Engineer: The target is a bacterial DUF4390 domain-containing protein, with this sequence: MTKRIWMFVLCAWLLAPSLAWSQDAHITDVIVTNTRDDLILYFGVDGCFTEDLELAIMNGVPTTFTFLVSLSRVRNFWMDKNLTSLEIRHTVKFNNLKDEFVITRSENNQKPIVVNSLSEAKKIMAEVENLNIAVLEDLERNHLYQVRIKAELKKITLPFYLHYAFRFFLFLWDFETDWYATDFMY

The starting design is a 66-residue minibinder: RILSTLLVGDDGDRIYIEEDDDDDVYVYKETRDGRRELLRRVRDSRELFEALRELKRKYRFRIIIA

Predicted structure:
Amino acid sequence: MTKRIWMFVLCAWLLAPSLAWSQDAHITDVIVTNTRDDLILYFGVDGCFTEDLELAIMNGVPTTFTFLVSLSRVRNFWMDKNLTSLEIRHTVKFNNLKDEFVITRSENNQKPIVVNSLSEAKKIMAEVENLNIAVLEDLERNHLYQVRIKAELKKITLPFYLHYAFRFFLFLWDFETDWYATDFMY
Amino acid sequence: RILSTLLVGDDGDRIYIEEDDDDDVYVYKETRDGRRELLRRVRDSRELFEALRELKRKYRFRIIIA
């Protein structure tokens, strides 16, 4: 007895693989604004830190996030015209001897930022602020523009001798967001 | 001097971002009837980002580059 219980157990098994938990990183908090002369972008990334990635960072593995940013002019009867393409990198390394996180950002000429907490380091790594993406004088008024943003953690190629110890983590801590797009009129 | 103006929803409210001579940045809201409310004073781009993030959570706004 009971065929209903057996069928319910079978259905639960069929559904279990589809319920596998997947953490997807995504672009958030996108703000396009300006100074008098420049178009400025702010954004963040949610879901980019797993426990495995945090463990790798705490073991001193250098970690680099890559952000791809483009600005295009939208055209009604033609392909969008790409005006700006930027590749931005944020790198963190934990110094076990000093108990310090050192972050460098390519958009800030690799000037080091030193913090003492993982929480603060994660925030700096996951946010891009005050990014200049265009000179307003170069933009044509009364046109629709689109900003596209993507963030990713590129797979790290470890030296052979470290590969054996951290091989498992390489599959668990790569991420890639979908492209985020937002429009504005100038 | 005004750095940026953001439209908030469809009711005509605006968010102004202004910088003074001492490099302080003011974020304020102006209602359609002209009343102004200072929302936050910030000193750097990180504090400005936090302020704008909070405002974006409260409002849906469109960006019009002045």
């Amino acid at each position: 007895m009971t065929k209903r219980i057996w069928m319910f157990v079978l259905c639960a098994w069929l559904l279990a693989p589809s319920l596998a938990w997947s953490q997807d990183a995504h672009i958030t908090d996108v703000i396009v604004t300006n100074t008098r002369d420049d178009l400025i972008l702010y954004f963040g990334v949610d879901g980019c830190f797993t426990e495995d990635l945090e463990l790798a960072i705490m073991n001193g593995v250098p970690t680099t996030f890559t952000f791809l940013v483009s600005l295009s002019r939208v055209r009604n009867f033609w392909m969008d015209k790409n005006l700006t393409s930027l590749e931005i990198r944020h790198t963190v390394k934990f110094n076990n001897l000093k108990d310090e996180f050192v972050i460098t950002r390519s958009e800030n000429n690799q000037k080091p930022i030193v913090v003492n907490s993982l929480s603060e380091a994660k925030k700096i790594m996951a946010e891009v602020e005050n990014l200049n993406i265009a000179v307003l004088e170069d933009l044509e008024r009364n046109h629709l523009y689109q900003v596209r943003i993507k963030a990713e953690l590129k797979k790290i190629t470890l030296p052979f001798y470290l590969h054996y110890a951290f091989r498992f983590f390489l599959f668990l801590w790569d991420f890639e967001t979908d492209w985020y797009a937002t429009d504005f009129m100038y | 001097r005004i750095l940026s103006t953001l439209l908030v929803g469809d009711d005509g409210d605006r968010i102004y971002i202004e910088e003074d001579d001492d490099d302080d940045v003011y974020v304020y809201k102006e209602t359609r009837d002209g009343r102004r409310e200072l929302l936050r004073r910030v000193r750097d781009s990180r504090e400005l980002f936090e302020a704008l993030r909070e405002l974006k959570r409260k409002y849906r706004f469109r960006i019009i580059i002045a």

Where does it sit?

Analyst: Its helix lies against the target's Asp29, Ile31, Tyr42 and Phe43, near the charged Lys123, Glu127 and Glu129. Its N-terminal loop meets the target's Thr33 and Asn34, and its last strand reaches the target's Phe184 and Tyr186. All structures and binding effects here come from computation, not measurement.

Engineer: The binder's Ser4 hydrogen-bonds to the target's Thr33 and Asn34, and its helix residue Glu50 forms a salt bridge with the target's Lys123. Is predicted binding impaired by Ser4→Asp/Glu50→Leu?

Analyst: Yes, impaired, and the variant has no reliable placement. Leucine cannot form that salt bridge, and aspartate cannot donate a hydrogen bond as serine does, so either could be responsible. The starting sequence remains the working design.

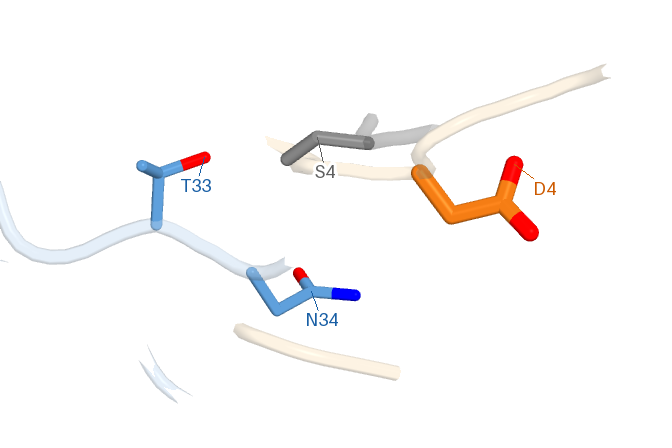
Ser4→Asp beside the target's Thr33 and Asn34, with the old side chain gray, the new one orange and target residues blue. Only one of the repeated predictions is pictured each time, with dashes for its possible hydrogen bonds; the text follows the consensus of the predictions, so the two can differ.

Engineer: Glu50 also sits near the target's like-charged Glu127. Tighter or looser predicted binding after Glu50→His?

Analyst: Neither, really, so Glu50 stays. Histidine hydrogen-bonds to Glu127, and the binder's Arg46 pairs with the target's Glu120. These gains may offset the lost bridge to Lys123.

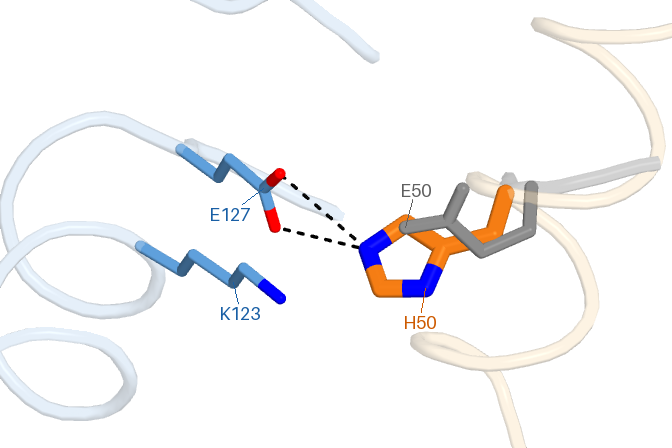
Glu50→His with the target's Lys123 and Glu127.

Engineer: The binder's Leu6 grazes the target's Val32, and Ser45, in the helix, touches the target's Asn130. In the last strand, Ile63 rests on Val32 and Ile65 nestles among target residues including Leu39, Phe184 and Tyr186. How should Leu6→Phe/Ser45→Tyr/Ile63→Tyr/Ile65→Tyr rank against the working design?

Analyst: Below it in predicted binding, with no dependable pose, so it is dropped. The aromatic rings may crowd the interface, but no single mutation can be blamed.

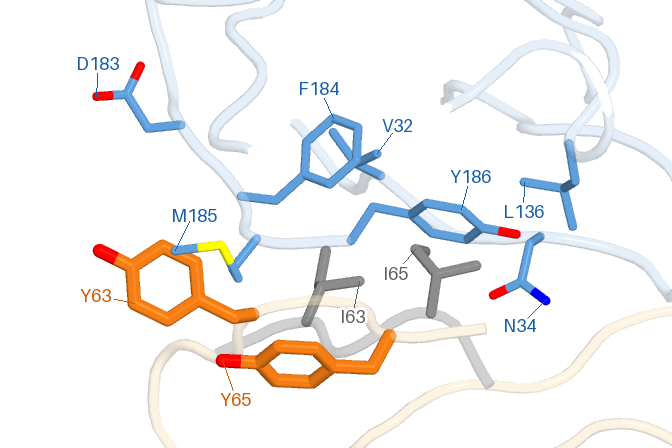
Ile65→Tyr/Ile63→Tyr near the target's Val32, Asn34, Phe184 and Tyr186.

Engineer: The helix's Phe49 lies against the target's Asp29, Ile31, Tyr42, Phe43 and Glu127. Does Phe49→Trp impair predicted binding?

Analyst: Not at all; it's enhanced, and this becomes the working design. Tryptophan keeps those contacts, reaches the target's Glu129 and hydrogen-bonds to the backbone of Asp29. Its larger ring and NH donor seem to suit this partly polar patch, even though the binder's Glu50 and Arg53 lose salt bridges to Lys123 and Glu127, respectively.

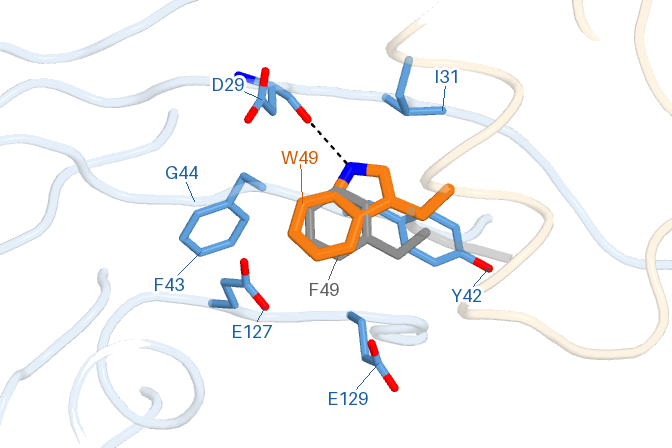
Phe49→Trp amid the target's Asp29, Ile31, Tyr42, Phe43, Glu127 and Glu129.

Engineer: Glu19, in the binder's second strand, makes no lasting target contact. Is binding expected to be tighter or looser after Glu19→Trp?

Analyst: About the same. Tryptophan finds no steady partner either, so its bulk apparently adds nothing. Glu19 stays.

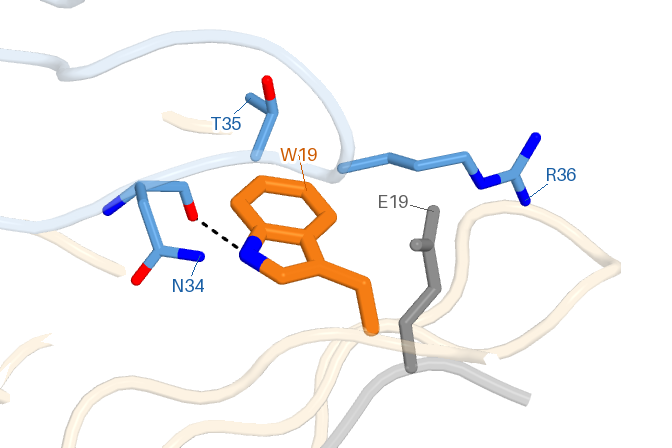
Glu19→Trp, shown with the target's Asn34, Thr35 and Arg36.

Engineer: The binder's Ser45 now touches the target's Tyr42 and Asn130. Its Ile65 contacts the target's Leu39, Phe184 and Tyr186, among others, and pairs with the Met185 backbone. Where does Ser45→Gln/Ile65→Val rank?

Analyst: Far below the working design in predicted binding, and it cannot be placed with confidence. Glutamine may be too long, or valine too short to fill isoleucine's space. Neither is kept.

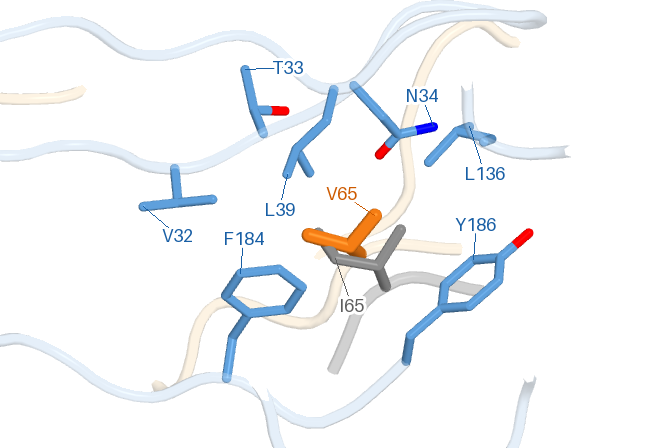
Ile65→Val among the target's Asn34, Leu39, Phe184 and Tyr186.

Engineer: Is predicted binding impaired by Ser45→Val alone, at that same contact with Tyr42 and Asn130?

Analyst: Yes, severely, again without a trustworthy pose. Serine stays. Tyrosine, glutamine and valine are all larger, which suggests limited room, though only valine appears in isolation.

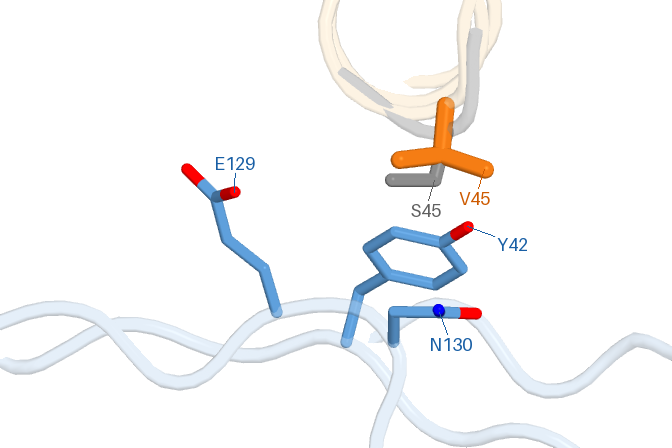
Ser45→Val beside the target's Tyr42, Glu129 and Asn130.

Engineer: Ile64, in the binder's last strand, rests on the target's Met185. Tighter or looser after Ile64→Tyr?

Analyst: Tighter, by prediction, and it joins the working design. Tyrosine touches the same residue, so the contacts alone don't explain the gain. Aromatic rings often sit well against methionine, which may help.

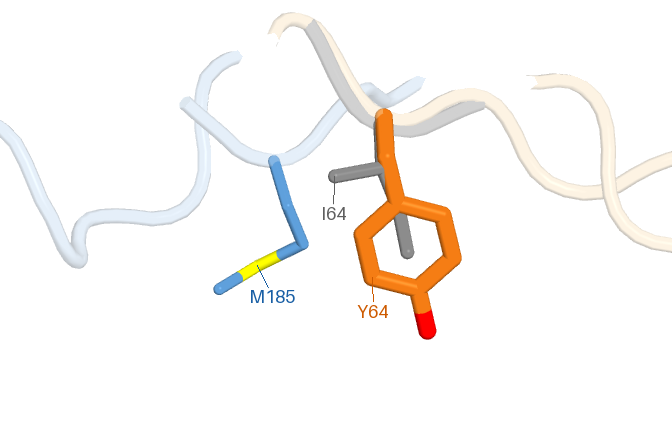
Ile64→Tyr against the target's Met185.

Engineer: Leu3, in the binder's N-terminal loop, leans on the target's Thr35. How should Leu3→Gly be ranked?

Analyst: Below the working design in predicted binding, so it is set aside. Glycine only brushes the target's Asn34 and Arg36. Losing the side chain probably costs packing and loosens the loop.

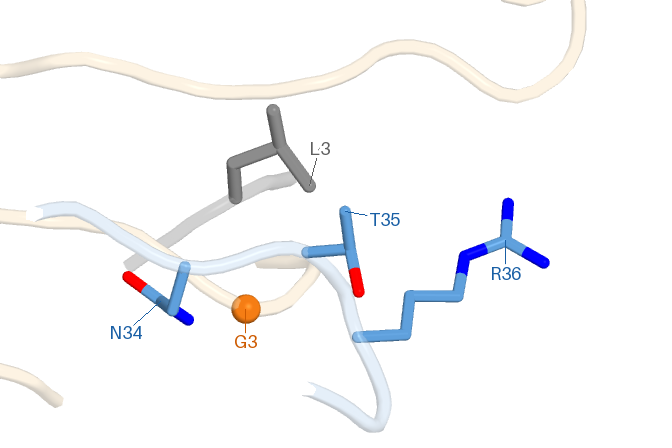
Leu3→Gly near the target's Asn34, Thr35 and Arg36.

Engineer: Next is Arg1→Asp/Leu3→Gly/Ile17→Tyr/Arg53→Ala. The binder's Arg1 lies against the target's like-charged Arg36, Leu3 is on Thr35, the second strand's Ile17 grazes Thr33, and the helix's Arg53 forms a salt bridge with Asp29. Is predicted binding impaired?

Analyst: No, it's enhanced, and all four enter the working design. Asp1 forms a salt bridge with Arg36, Gly3 pairs backbone to backbone with the target's Asn34, and Tyr17 hydrogen-bonds to Thr33. Ala53 still touches Asp29, without the bridge. Turning repulsion into attraction plausibly helps, but the credit cannot be divided. Glycine, unfavorable alone, is at least tolerated in this company.

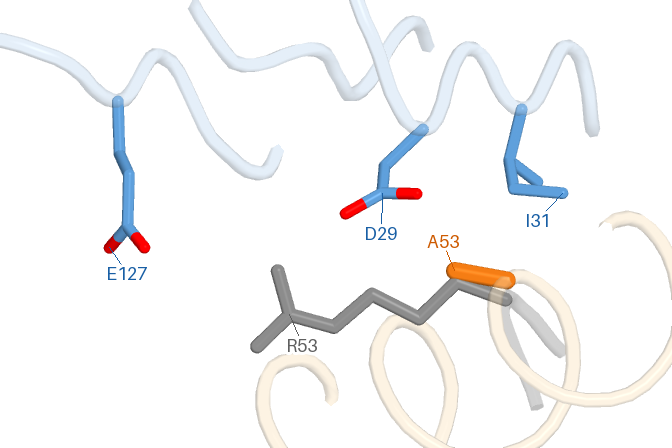
Arg53→Ala with the target's Asp29, Ile31 and Glu127.

Engineer: The helix's Arg46 forms salt bridges with the target's Glu127 and Glu129, though Lys123 is close by. Tighter or looser after Arg46→Asn?

Analyst: Much looser in the prediction, with no convincing pose, so arginine stays. Short, neutral asparagine cannot make those bridges, which likely matter more than any repulsion from the lysine.

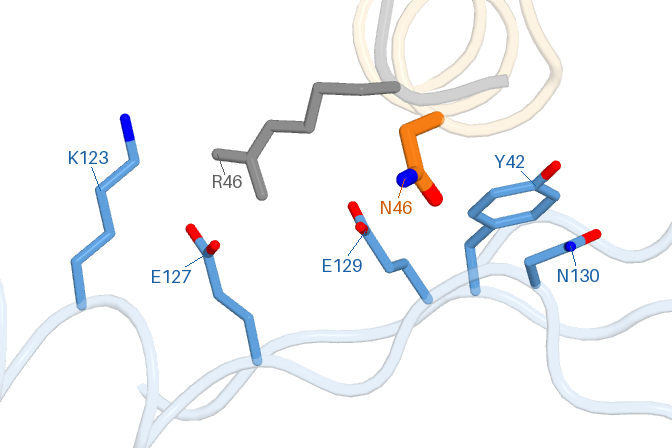
Arg46→Asn, with the variant laid onto the earlier design's pose, near the target's Lys123, Glu127 and Glu129.

Engineer: The binder's Ile63 now sits on the target's Phe184 and pairs with the Met185 backbone. Where does Ile63→Thr rank?

Analyst: Above the working design in predicted binding, and it is carried forward. Threonine keeps both interactions, and its branched shape suits a strand. Elsewhere, the binder's Asp1 gains contact with the target's Thr35, while its Thr5 and Tyr17 lose hydrogen bonds to Thr33. None of this clearly explains the gain.

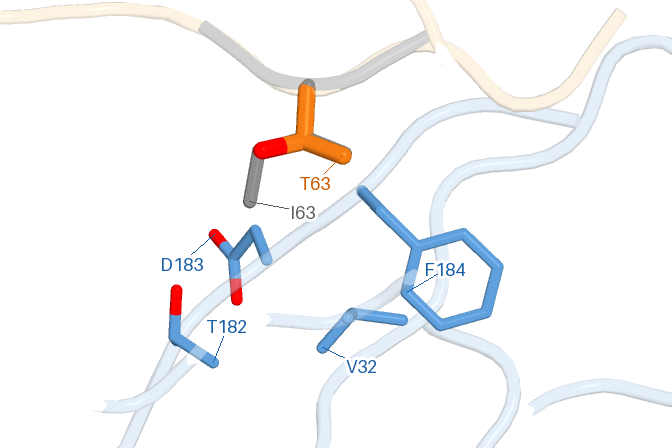
Ile63→Thr near the target's Val32, Thr182, Asp183 and Phe184.

Engineer: Leu6 and Leu7, in the binder's first strand, have no persistent target contacts. Does Leu6→Tyr/Leu7→Tyr impair predicted binding?

Analyst: Not at all; it's enhanced, and both are kept. Tyr7 hydrogen-bonds to the backbone of the target's Val32, while Tyr6 stays unengaged and the binder's Ile65 loses touch with the target's Thr33 and Leu39. The new bond is a plausible reason, but neither mutation appears alone.

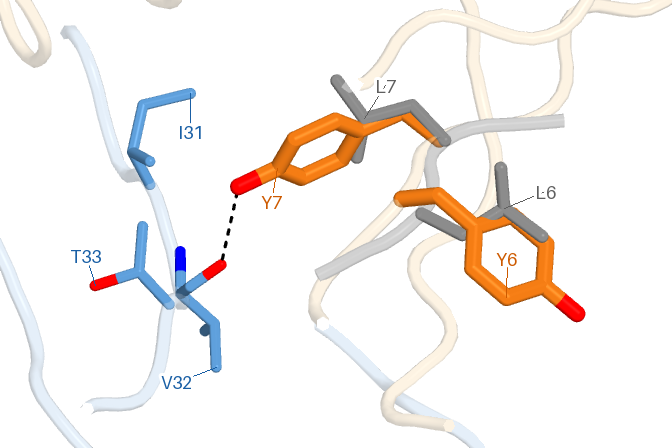
Leu7→Tyr/Leu6→Tyr alongside the target's Ile31, Val32 and Thr33.

Engineer: The binder's Tyr17 skims the target's Thr33 and Asn34, its helix residue Leu52 touches Ile31, its Tyr64 rests on Met185, and its Ile65 meets Asn34, Phe184 and Tyr186. Tighter or looser after Tyr17→Met/Leu52→Phe/Tyr64→Ile/Ile65→Leu?

Analyst: Looser, as modelled, so the working design stands. The new residues keep nearly the same partners, and the helix even gains some packing, so contacts don't account for it. Tyr64→Ile undoes an earlier gain and is a suspect, though the others may contribute.

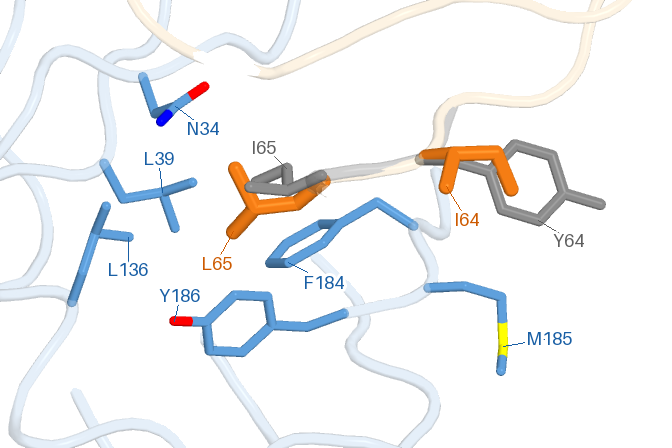
Ile65→Leu/Tyr64→Ile by the target's Asn34, Phe184, Met185 and Tyr186.

Engineer: The binder's Gly3 and Thr5 hydrogen-bond with the target's Asn34, its Trp49 spans the patch around Ile31 and Tyr42, and its Ala53 touches Asp29. How should Gly3→Thr/Thr5→Lys/Trp49→Val/Ala53→Arg be ranked?

Analyst: Far below the working design in predicted binding; all are discarded. Thr3 and Lys5 lose the bonds to Asn34, and Val49 reaches only Ile31 and Tyr42. Arg53 bonds to the Asp29 backbone and bridges to the target's Glu127, but the binder's Arg46 loses its own bridge there. Both the N-terminal and helix contacts seem weakened, with no single cause isolated.

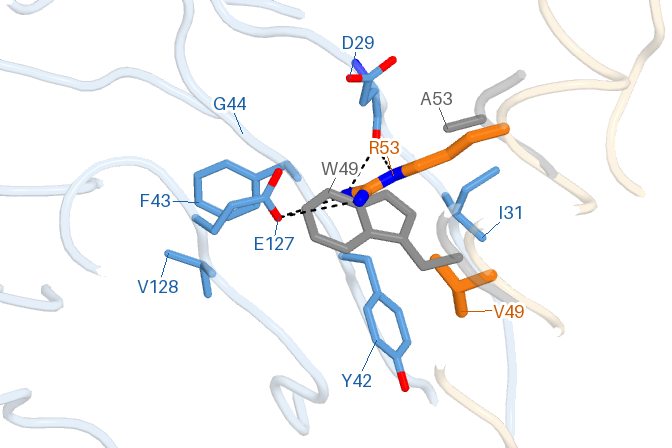
Trp49→Val/Ala53→Arg facing the target's Asp29, Ile31, Tyr42, Phe43 and Glu127.

Engineer: Trp49 bonds to the target's Asp29 backbone and reaches across to Glu127 and Glu129. Is predicted binding impaired by Trp49→Phe?

Analyst: Yes, greatly, so tryptophan stays. Phenylalanine still touches the target's Asp29, Ile31 and Tyr42, but loses the hydrogen bond and the contacts with Phe43, Glu127 and Glu129. An aromatic ring alone seems insufficient; tryptophan's reach and NH probably matter.

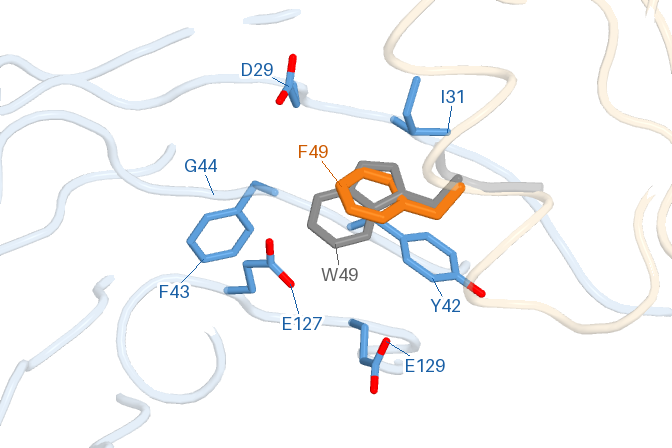
Trp49→Phe amid the target's Asp29, Ile31, Tyr42, Phe43, Glu127 and Glu129.

Engineer: Lys29, in the binder's third strand, has no steady target contact, while its terminal Ala66 bonds through its backbone to the target's Arg141. Tighter or looser after Lys29→Met/Ala66→Gln?

Analyst: Neither, by prediction, and they are not adopted. Met29 stays clear of the target, and Gln66 only brushes Arg141 and Tyr186. The terminal hydrogen bond may contribute little.

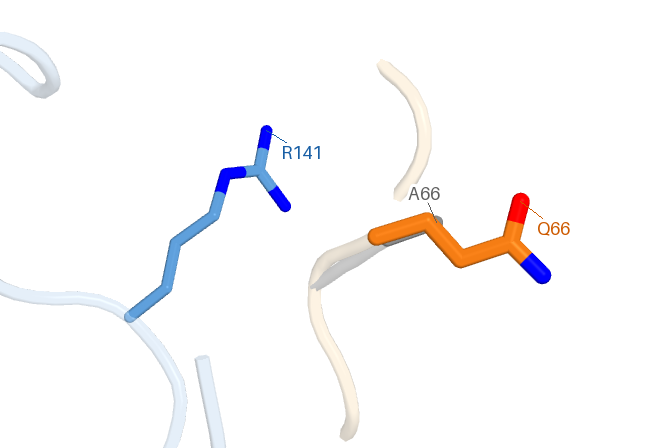
Ala66→Gln next to the target's Arg141.

Engineer: Which design comes out best overall?

Analyst: The working design established by Leu6→Tyr/Leu7→Tyr. Its predicted binding is far better than the start's, and its modelled interface is confident. It carries Arg1→Asp/Leu3→Gly/Leu6→Tyr/Leu7→Tyr/Ile17→Tyr/Phe49→Trp/Arg53→Ala/Ile63→Thr/Ile64→Tyr.

Its sequence is: DIGSTYYVGDDGDRIYYEEDDDDDVYVYKETRDGRRELLRRVRDSRELWEALAELKRKYRFRTYIA

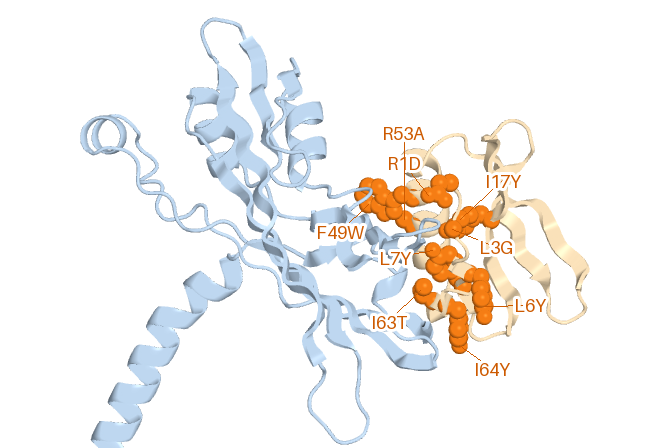
The whole final complex, with the target pale blue, the binder pale orange and side chains that differ from the start as orange spheres.

Engineer: What does this target want from a binder?

Analyst: On the binder's helix, the predictions favor tryptophan at 49, covering the target's Ile31, Tyr42 and Phe43 and bonding to the Asp29 backbone. They also favor arginine at 46, facing the target's Glu127 and Glu129, and a small serine at 45.

In the binder's last strand, they favor threonine at 63 and tyrosine at 64, with Ile65 retained, so the backbone pairs with the target's Met185 while side chains lie on Phe184, Met185 and Tyr186. At the N-terminus, they favor hydrogen bonds from binder positions 3 to 5 to the target's Asn34. Asp1 near the target's Arg36 and Tyr7 bonded to its Val32 backbone also look useful, though both have support only in combinations.

The predictions argue against shrinking the binder's Trp49, swapping Arg46 for a short neutral residue, enlarging Ser45, or removing the Leu3 side chain on its own. Bulk that doesn't reach the target, as at binder position 19, brings no predicted benefit by itself.